Engineer: How does a nanobody grip a surface crowded with carboxylates, with aromatic rings and arginines scattered among them? That is the problem posed by this site on bacterial small ribosomal subunit protein bS18.

The target sequence: MARNDQDFEHVEYVDYKDTEFLEQFTNNQGKILPRRVGDVPARVQRQITRAIKRARHLSLLPYVSDNVR

The starting nanobody: QVQLQESGGGLVQAGGSLRLSCAVSGSVYKIYTGDWYRQAPGKQRELVASLYSSRTIYYADSVKGRFTITRDNAKNTVYLQMNSLKPEDTAVYYCHAYVRSRDDRSNGYYYWGQGTQVTVSS

Here is the predicted structure of the unmutated complex.
Amino acid sequence: MARNDQDFEHVEYVDYKDTEFLEQFTNNQGKILPRRVGDVPARVQRQITRAIKRARHLSLLPYVSDNVR
Amino acid sequence: QVQLQESGGGLVQAGGSLRLSCAVSGSVYKIYTGDWYRQAPGKQRELVASLYSSRTIYYADSVKGRFTITRDNAKNTVYLQMNSLKPEDTAVYYCHAYVRSRDDRSNGYYYWGQGTQVTVSS
């Protein structure tokens, strides 16, 4: 059974400065979304999570907000 | 509703060029990942190129150096420029994209186009 891992399987490196890439993995409050099974391998998801946290620390992405309107 | 429509396919001589377009229409907030797949007769659908972002792009080895994927955010359109075409590039090409609608900006969904035929004669 083919999984959709092929879409992101070819991502060798996730750059914390590539915020356009990272934004698709956070919701409108900035929370990191759960892994999309079939789209994103666990290896890539771990890199995405680390990159988002690093980008937050460097003020390139916001931290989670409770009052997004 | 979000819809994807491919265009730009056709018949071309080997060595020629085509530019495919994938227009994303409807209640579009943002296009994130855009992909092109292709399926030749009797074969499984295969990934040709993925634009994960303007900085992170993948090409299949069989098309590297010949094909270029781009996106025009103002037109909500993803492109595939295909140069130095070979008969083995003959296939139906499908657009595939991860899109958030204006109705639900926290969730994205994948959408497929209906496909456009590319035929490369020798």
């Amino acid at each position: 059974m083919a999984r959709n891992d092929q879409d992101f399987e070819h991502v060798e490196y996730v750059d914390y400065k590539d915020t356009e890439f990272l934004e698709q993995f956070t919701n409108n409050q900035g929370k990191i979304l759960p892994r999309r099974v079939g789209d994103v391998p666990a290896r890539v998801q771990r890199q995405i999570t680390r990159a988002i946290k690093r980008a937050r620390h460097l003020s390139l992405l916001p931290y989670v907000s409770d009052n997004v309107r | 509703q979000v819809q994807l429509q491919e265009s730009g396919g056709g018949l071309v001589q080997a060595g020629g060029s085509l530019r495919l377009s994938c227009a994303v229409s409807g209640s579009v907030y943002k296009i994130y990942t855009g992909d092109w797949y292709r399926q030749a007769p009797g074969k499984q659908r295969e990934l040709v190129a993925s634009l994960y972002s303007s900085r992170t792009i993948y090409y299949a080895d069989s098309v590297k150096g010949r094909f270029t994927i781009t996106r025009d955010n103002a037109k909500n359109t993803v492109y595939l420029q295909m140069n130095s075409l070979k008969p083995e590039d003959t296939a139906v090409y499908y657009c595939h994209a991860y899109v958030r609608s204006r109705d639900d900006r926290s969730n994205g969904y994948y959408y497929w186009g209906q496909g456009t035929q590319v035929t490369v004669s020798s």

Analyst: Every structure and binding outcome here is computed, not measured. Numbering runs sequentially along each chain, without an antibody scheme, and residues are the binder's unless I assign them to the target.

Engineer: What does D35R/R100D, in CDR1 and CDR3, do?

Analyst: It is predicted to bind far more weakly than the start. Asp35 sits uncomfortably near target Asp7, while Arg100 hydrogen-bonds to the backbone of target Gln24 and Thr26. The mutant has no reliable pose. Aspartate cannot donate those bonds, a plausible cost, but neither mutation is isolated.

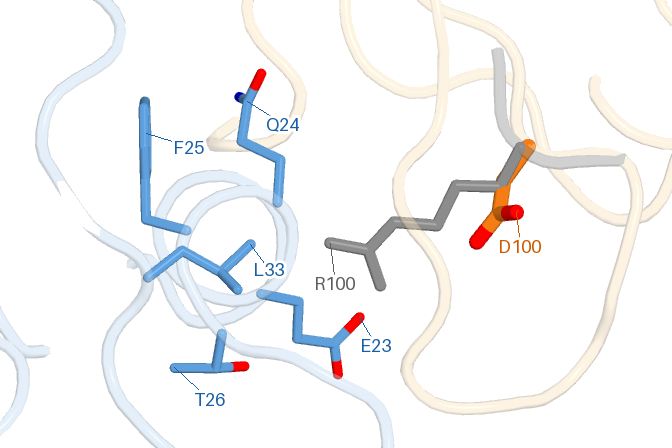
R100D laid onto the earlier pose near target Gln24 and Thr26, with the old side chain gray, the new orange and target residues blue. The close-ups each come from a single predicted structure, whose polar contacts are dashed; only those that persist from model to model count as bonds in the text.

Engineer: And Y52H, in CDR2?

Analyst: This design is predicted to bind more tightly and becomes the running best. Histidine keeps tyrosine's bond to the target's Asp7 backbone and its packing against Asp7, Phe8 and Phe21, giving up Val11. Tyr110 gains a bond to target Asp7. The smaller ring may fit better here.

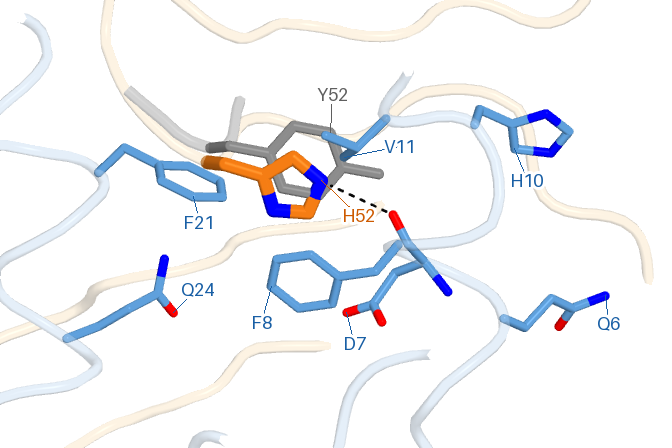
Y52H beside target Asp7, Phe8, Val11 and Phe21.

Engineer: With His52 carried forward, what about T56L/G108R, in CDR2 and CDR3?

Analyst: The pair is predicted to bind more weakly. Leu56 trades a hydrogen bond to target Asp18 for contact with target Val11. Arg108 reaches the backbone of target Gln24 and Thr26, but Arg100 loses those same bonds, suggesting that the arginines compete.

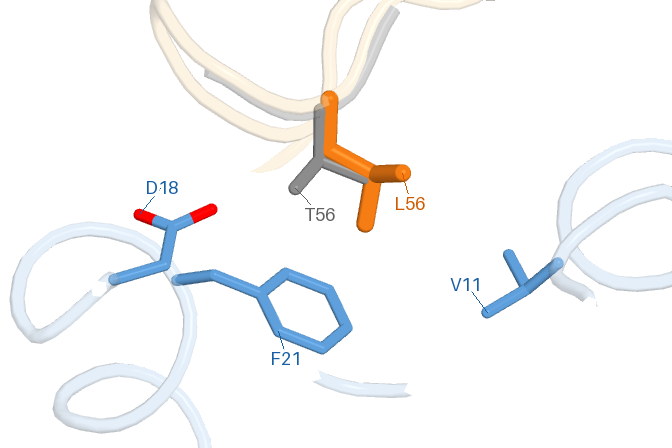
T56L with target Val11, Asp18 and Phe21.

Engineer: How does S53D/Y110E fare in the same loops?

Analyst: It is predicted to bind much more weakly, with no dependable pose. Ser53 normally bonds to target Asp18, and Tyr110 to target Asp7 and Arg36. Adding carboxylates beside those aspartates probably causes repulsion.

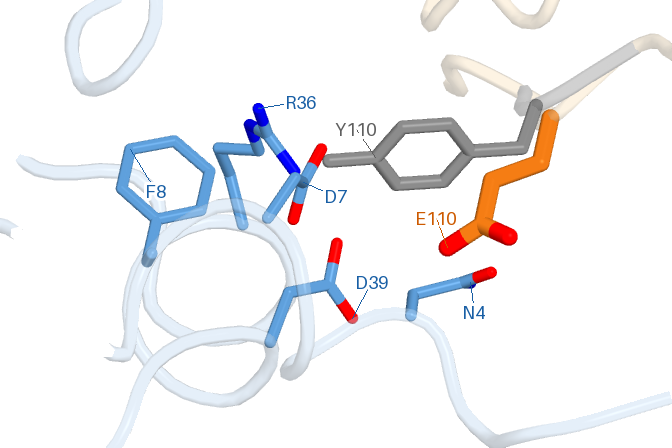
Y110E laid onto the earlier pose near target Asp7 and Arg36.

Engineer: What about S50G/Y110V?

Analyst: That design is predicted to bind far more weakly. Gly50 drops a faint CDR2 contact with target Asp7. Val110 only grazes target Asp5, abandoning tyrosine's contacts, and Thr33 and His52 lose hydrogen bonds too, so the disturbance seems to spread.

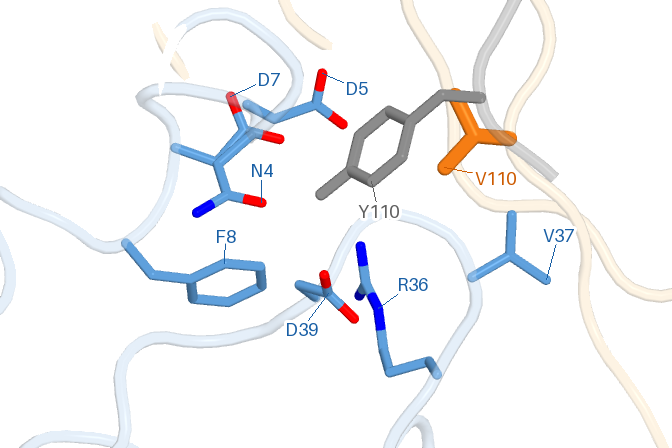
Y110V near target Asp5, Asp7 and Arg36.

Engineer: And R55A/S106D, also in CDR2 and CDR3?

Analyst: Predicted binding is about unchanged, and neither mutation is kept. Ala55 loses arginine's bond to the target's Lys17 backbone, which therefore looks dispensable. Asp106, like serine, merely brushes the target loop around Asn27.

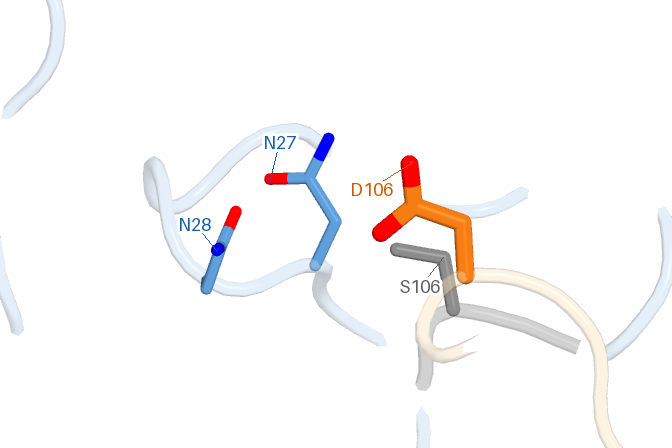
S106D beside target Asn27 and Asn28.

Engineer: What does R100K do?

Analyst: With lysine, the design is predicted to bind more weakly. The charge stays, as does the bond to the target's Thr26 backbone, while another moves from target Gln24 to Glu23. Asp35 loses its packing against target Asp7, but bonds appear elsewhere, so the contacts offer no clear explanation.

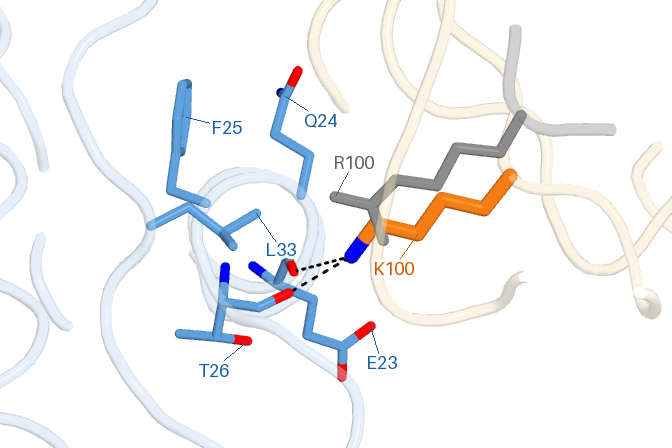
R100K with target Glu23, Gln24 and Thr26.

Engineer: And Y109I, in CDR3?

Analyst: It is predicted to bind more weakly. Tyrosine skims target Arg35, whereas isoleucine finds no lasting partner. So small a contact hardly accounts for the result.

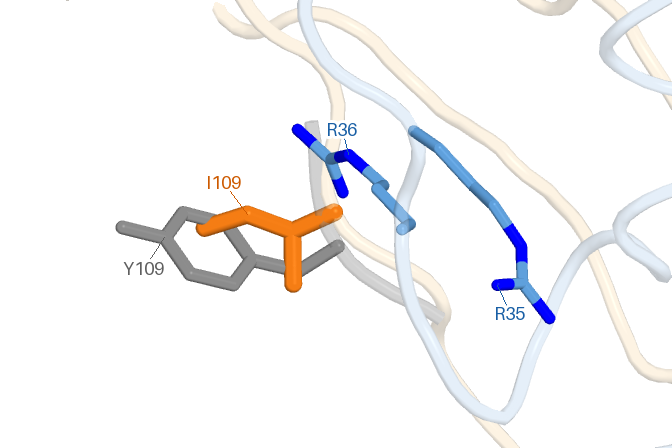
Y109I near target Arg35 and Arg36.

Engineer: What about Y98N, earlier in that loop?

Analyst: This mutant is predicted to bind more weakly. Tyr98 lies against target Arg36, while asparagine only brushes target Gln24. Tyr110 also loses its bonds to target Asp7 and Arg36, so the ring at 98 may help organize this patch.

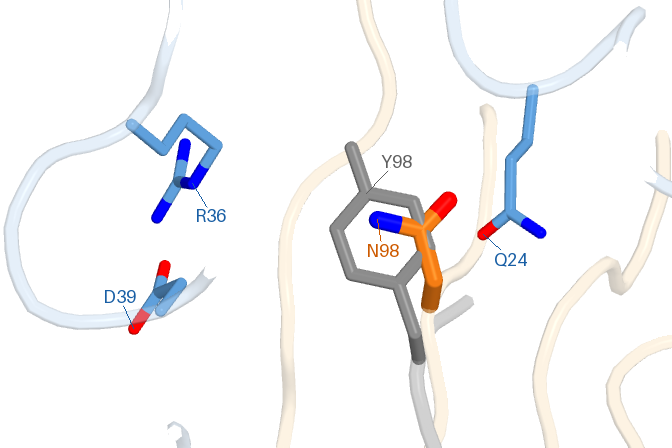
Y98N with target Gln24, Arg36 and Asp39.

Engineer: How about H52S/S106M?

Analyst: Together they give a design predicted to bind far more weakly. Ser52 retains target Phe21 but loses target Asp7 and Phe8, and Ser54 releases target Glu20. Met106 settles against target Asn27. Losing the ring at 52 is the likelier cause, though it is not isolated.

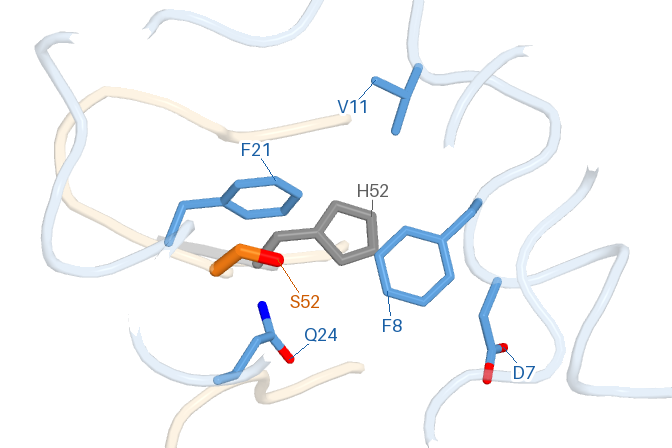
H52S beside target Asp7, Phe8 and Phe21.

Engineer: And T56F/S106T?

Analyst: Predicted binding stays about level, so the running best stands. Phe56 rests against target Val11 and Phe21 without threonine's bond to target Asp18, and Thr106 makes fuller contact with target Leu33. That hydrogen bond appears replaceable.

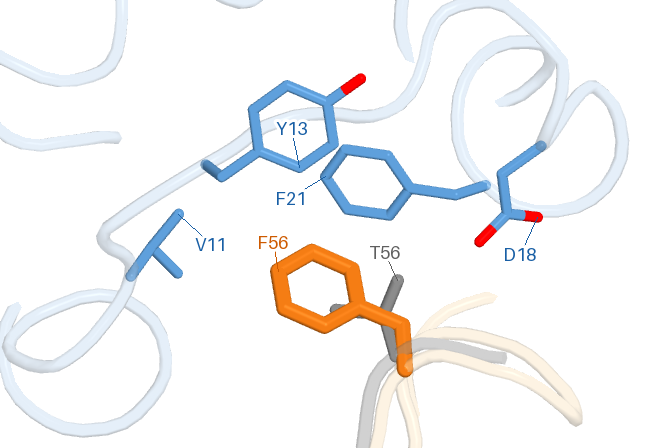
T56F among target Val11, Tyr13, Asp18 and Phe21.

Engineer: What happens with T56N/Y58W, both in CDR2?

Analyst: The design is predicted to bind more tightly, and both mutations join the running best. Asn56 keeps contact with target Phe21 but drops the bond to target Asp18. Trp58 covers target His10, as tyrosine does, and Arg100 gains a bond to the target's Glu23 backbone. The broader ring may pack better, but either mutation could be responsible.

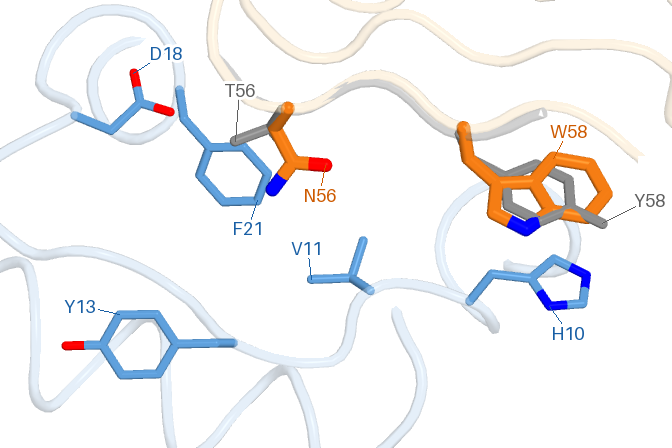
T56N/Y58W with target His10, Asp18 and Phe21.

Engineer: On that background, what does R100K/Y110L do?

Analyst: It is predicted to bind more tightly and becomes the running best. Lys100 keeps bonds to the backbone of target Glu23 and Thr26, while Tyr98 takes over the one to target Gln24. Leu110 gives up tyrosine's bonds and just grazes target Arg36 and Asp39. Ser106 gains a bond to target Asn28. Since R100K alone is unfavorable in the earlier design, Leu110 or the altered CDR2 presumably matters.

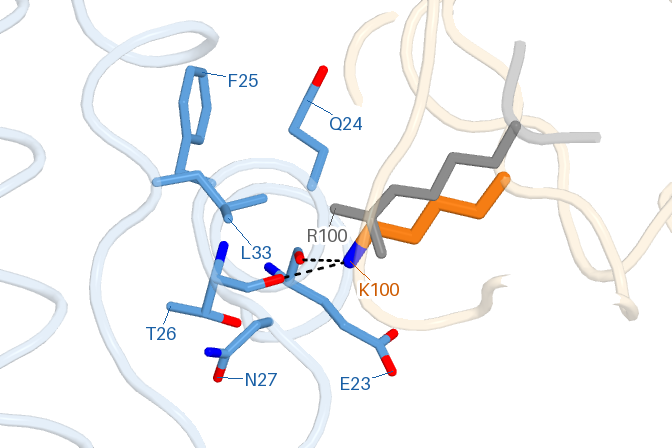
R100K beside target Glu23, Gln24, Thr26 and Asn27.

Engineer: And R55T/W58Y?

Analyst: There is little predicted difference, and neither is carried forward. Thr55 exchanges arginine's salt bridge with target Asp15 for a hydrogen bond to target Asp18. Tyr58 still lies against target His10 and adds a bond to it. These trades may balance.

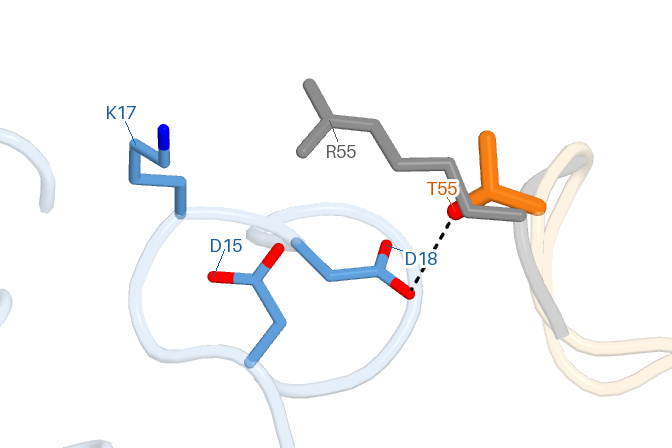
R55T near target Asp15, Lys17 and Asp18.

Engineer: What about R105Q/G108V, in CDR3?

Analyst: This pair is predicted to bind much more weakly. Position 105 shifts its glancing contact from target Asn28 to Val68. Val108 presses against target Gln24, where glycine only skims target Arg35. Tyr98 loses its backbone bond there, and Ser53 and Asn56 leave target Phe21, suggesting a shifted fit.

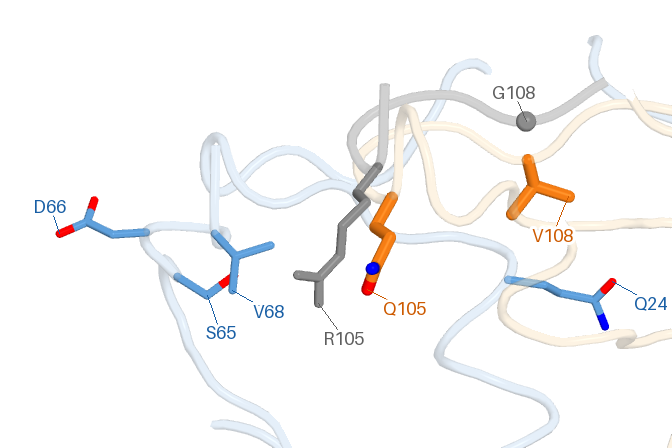
R105Q/G108V with target Gln24 and Val68.

Engineer: And G108E alone?

Analyst: It is predicted to bind more weakly. Glutamate finds no stable partner, and both Tyr98 and Lys100 lose contact with target Gln24. Glycine may permit a loop shape that side chains disrupt.

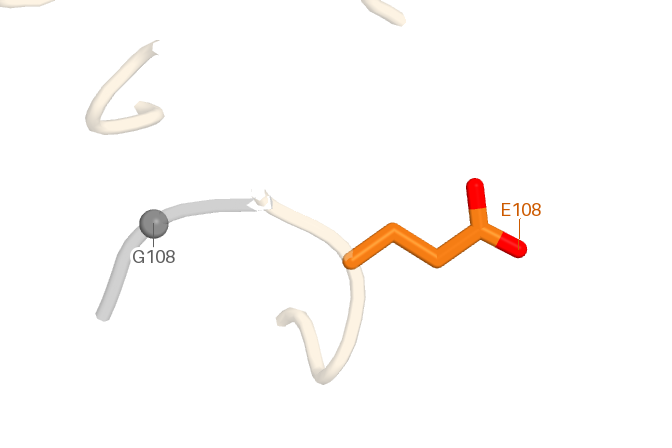
G108E with the old binder laid onto the new pose and no target residue near enough to draw.

Engineer: Which design is best overall?

Analyst: Y52H/T56N/Y58W/R100K/Y110L, which has a confidently modelled interface and is predicted to bind far more tightly than the start.

Its sequence: QVQLQESGGGLVQAGGSLRLSCAVSGSVYKIYTGDWYRQAPGKQRELVASLHSSRNIWYADSVKGRFTITRDNAKNTVYLQMNSLKPEDTAVYYCHAYVKSRDDRSNGYLYWGQGTQVTVSS

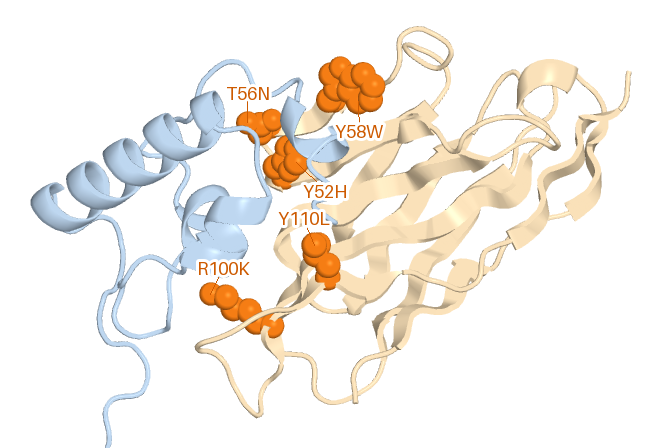
The final complex, with the target pale blue, the binder pale orange and side chains differing from the start as orange spheres.

Engineer: So what does this target want from a binder?

Analyst: The predictions favor histidine at 52 against target Asp7, Phe8 and Phe21, an aromatic ring at 58 against target His10, and tyrosine at 98 against target Gln24 and Arg36. Position 100 suits a positive hydrogen-bond donor facing the target backbone, arginine or lysine depending on context. Lys30, Arg55 and Arg71 pair with target carboxylates, though Arg55 appears replaceable, and Ser53 bonds to target Asp18. Positions 56 and 106 tolerate variety.

The predictions favor keeping Gly108 and Tyr109. They disfavor removing the rings at 52 and 98, and designs with acids at 53, 100 or 110, although those acids appear only in paired mutations.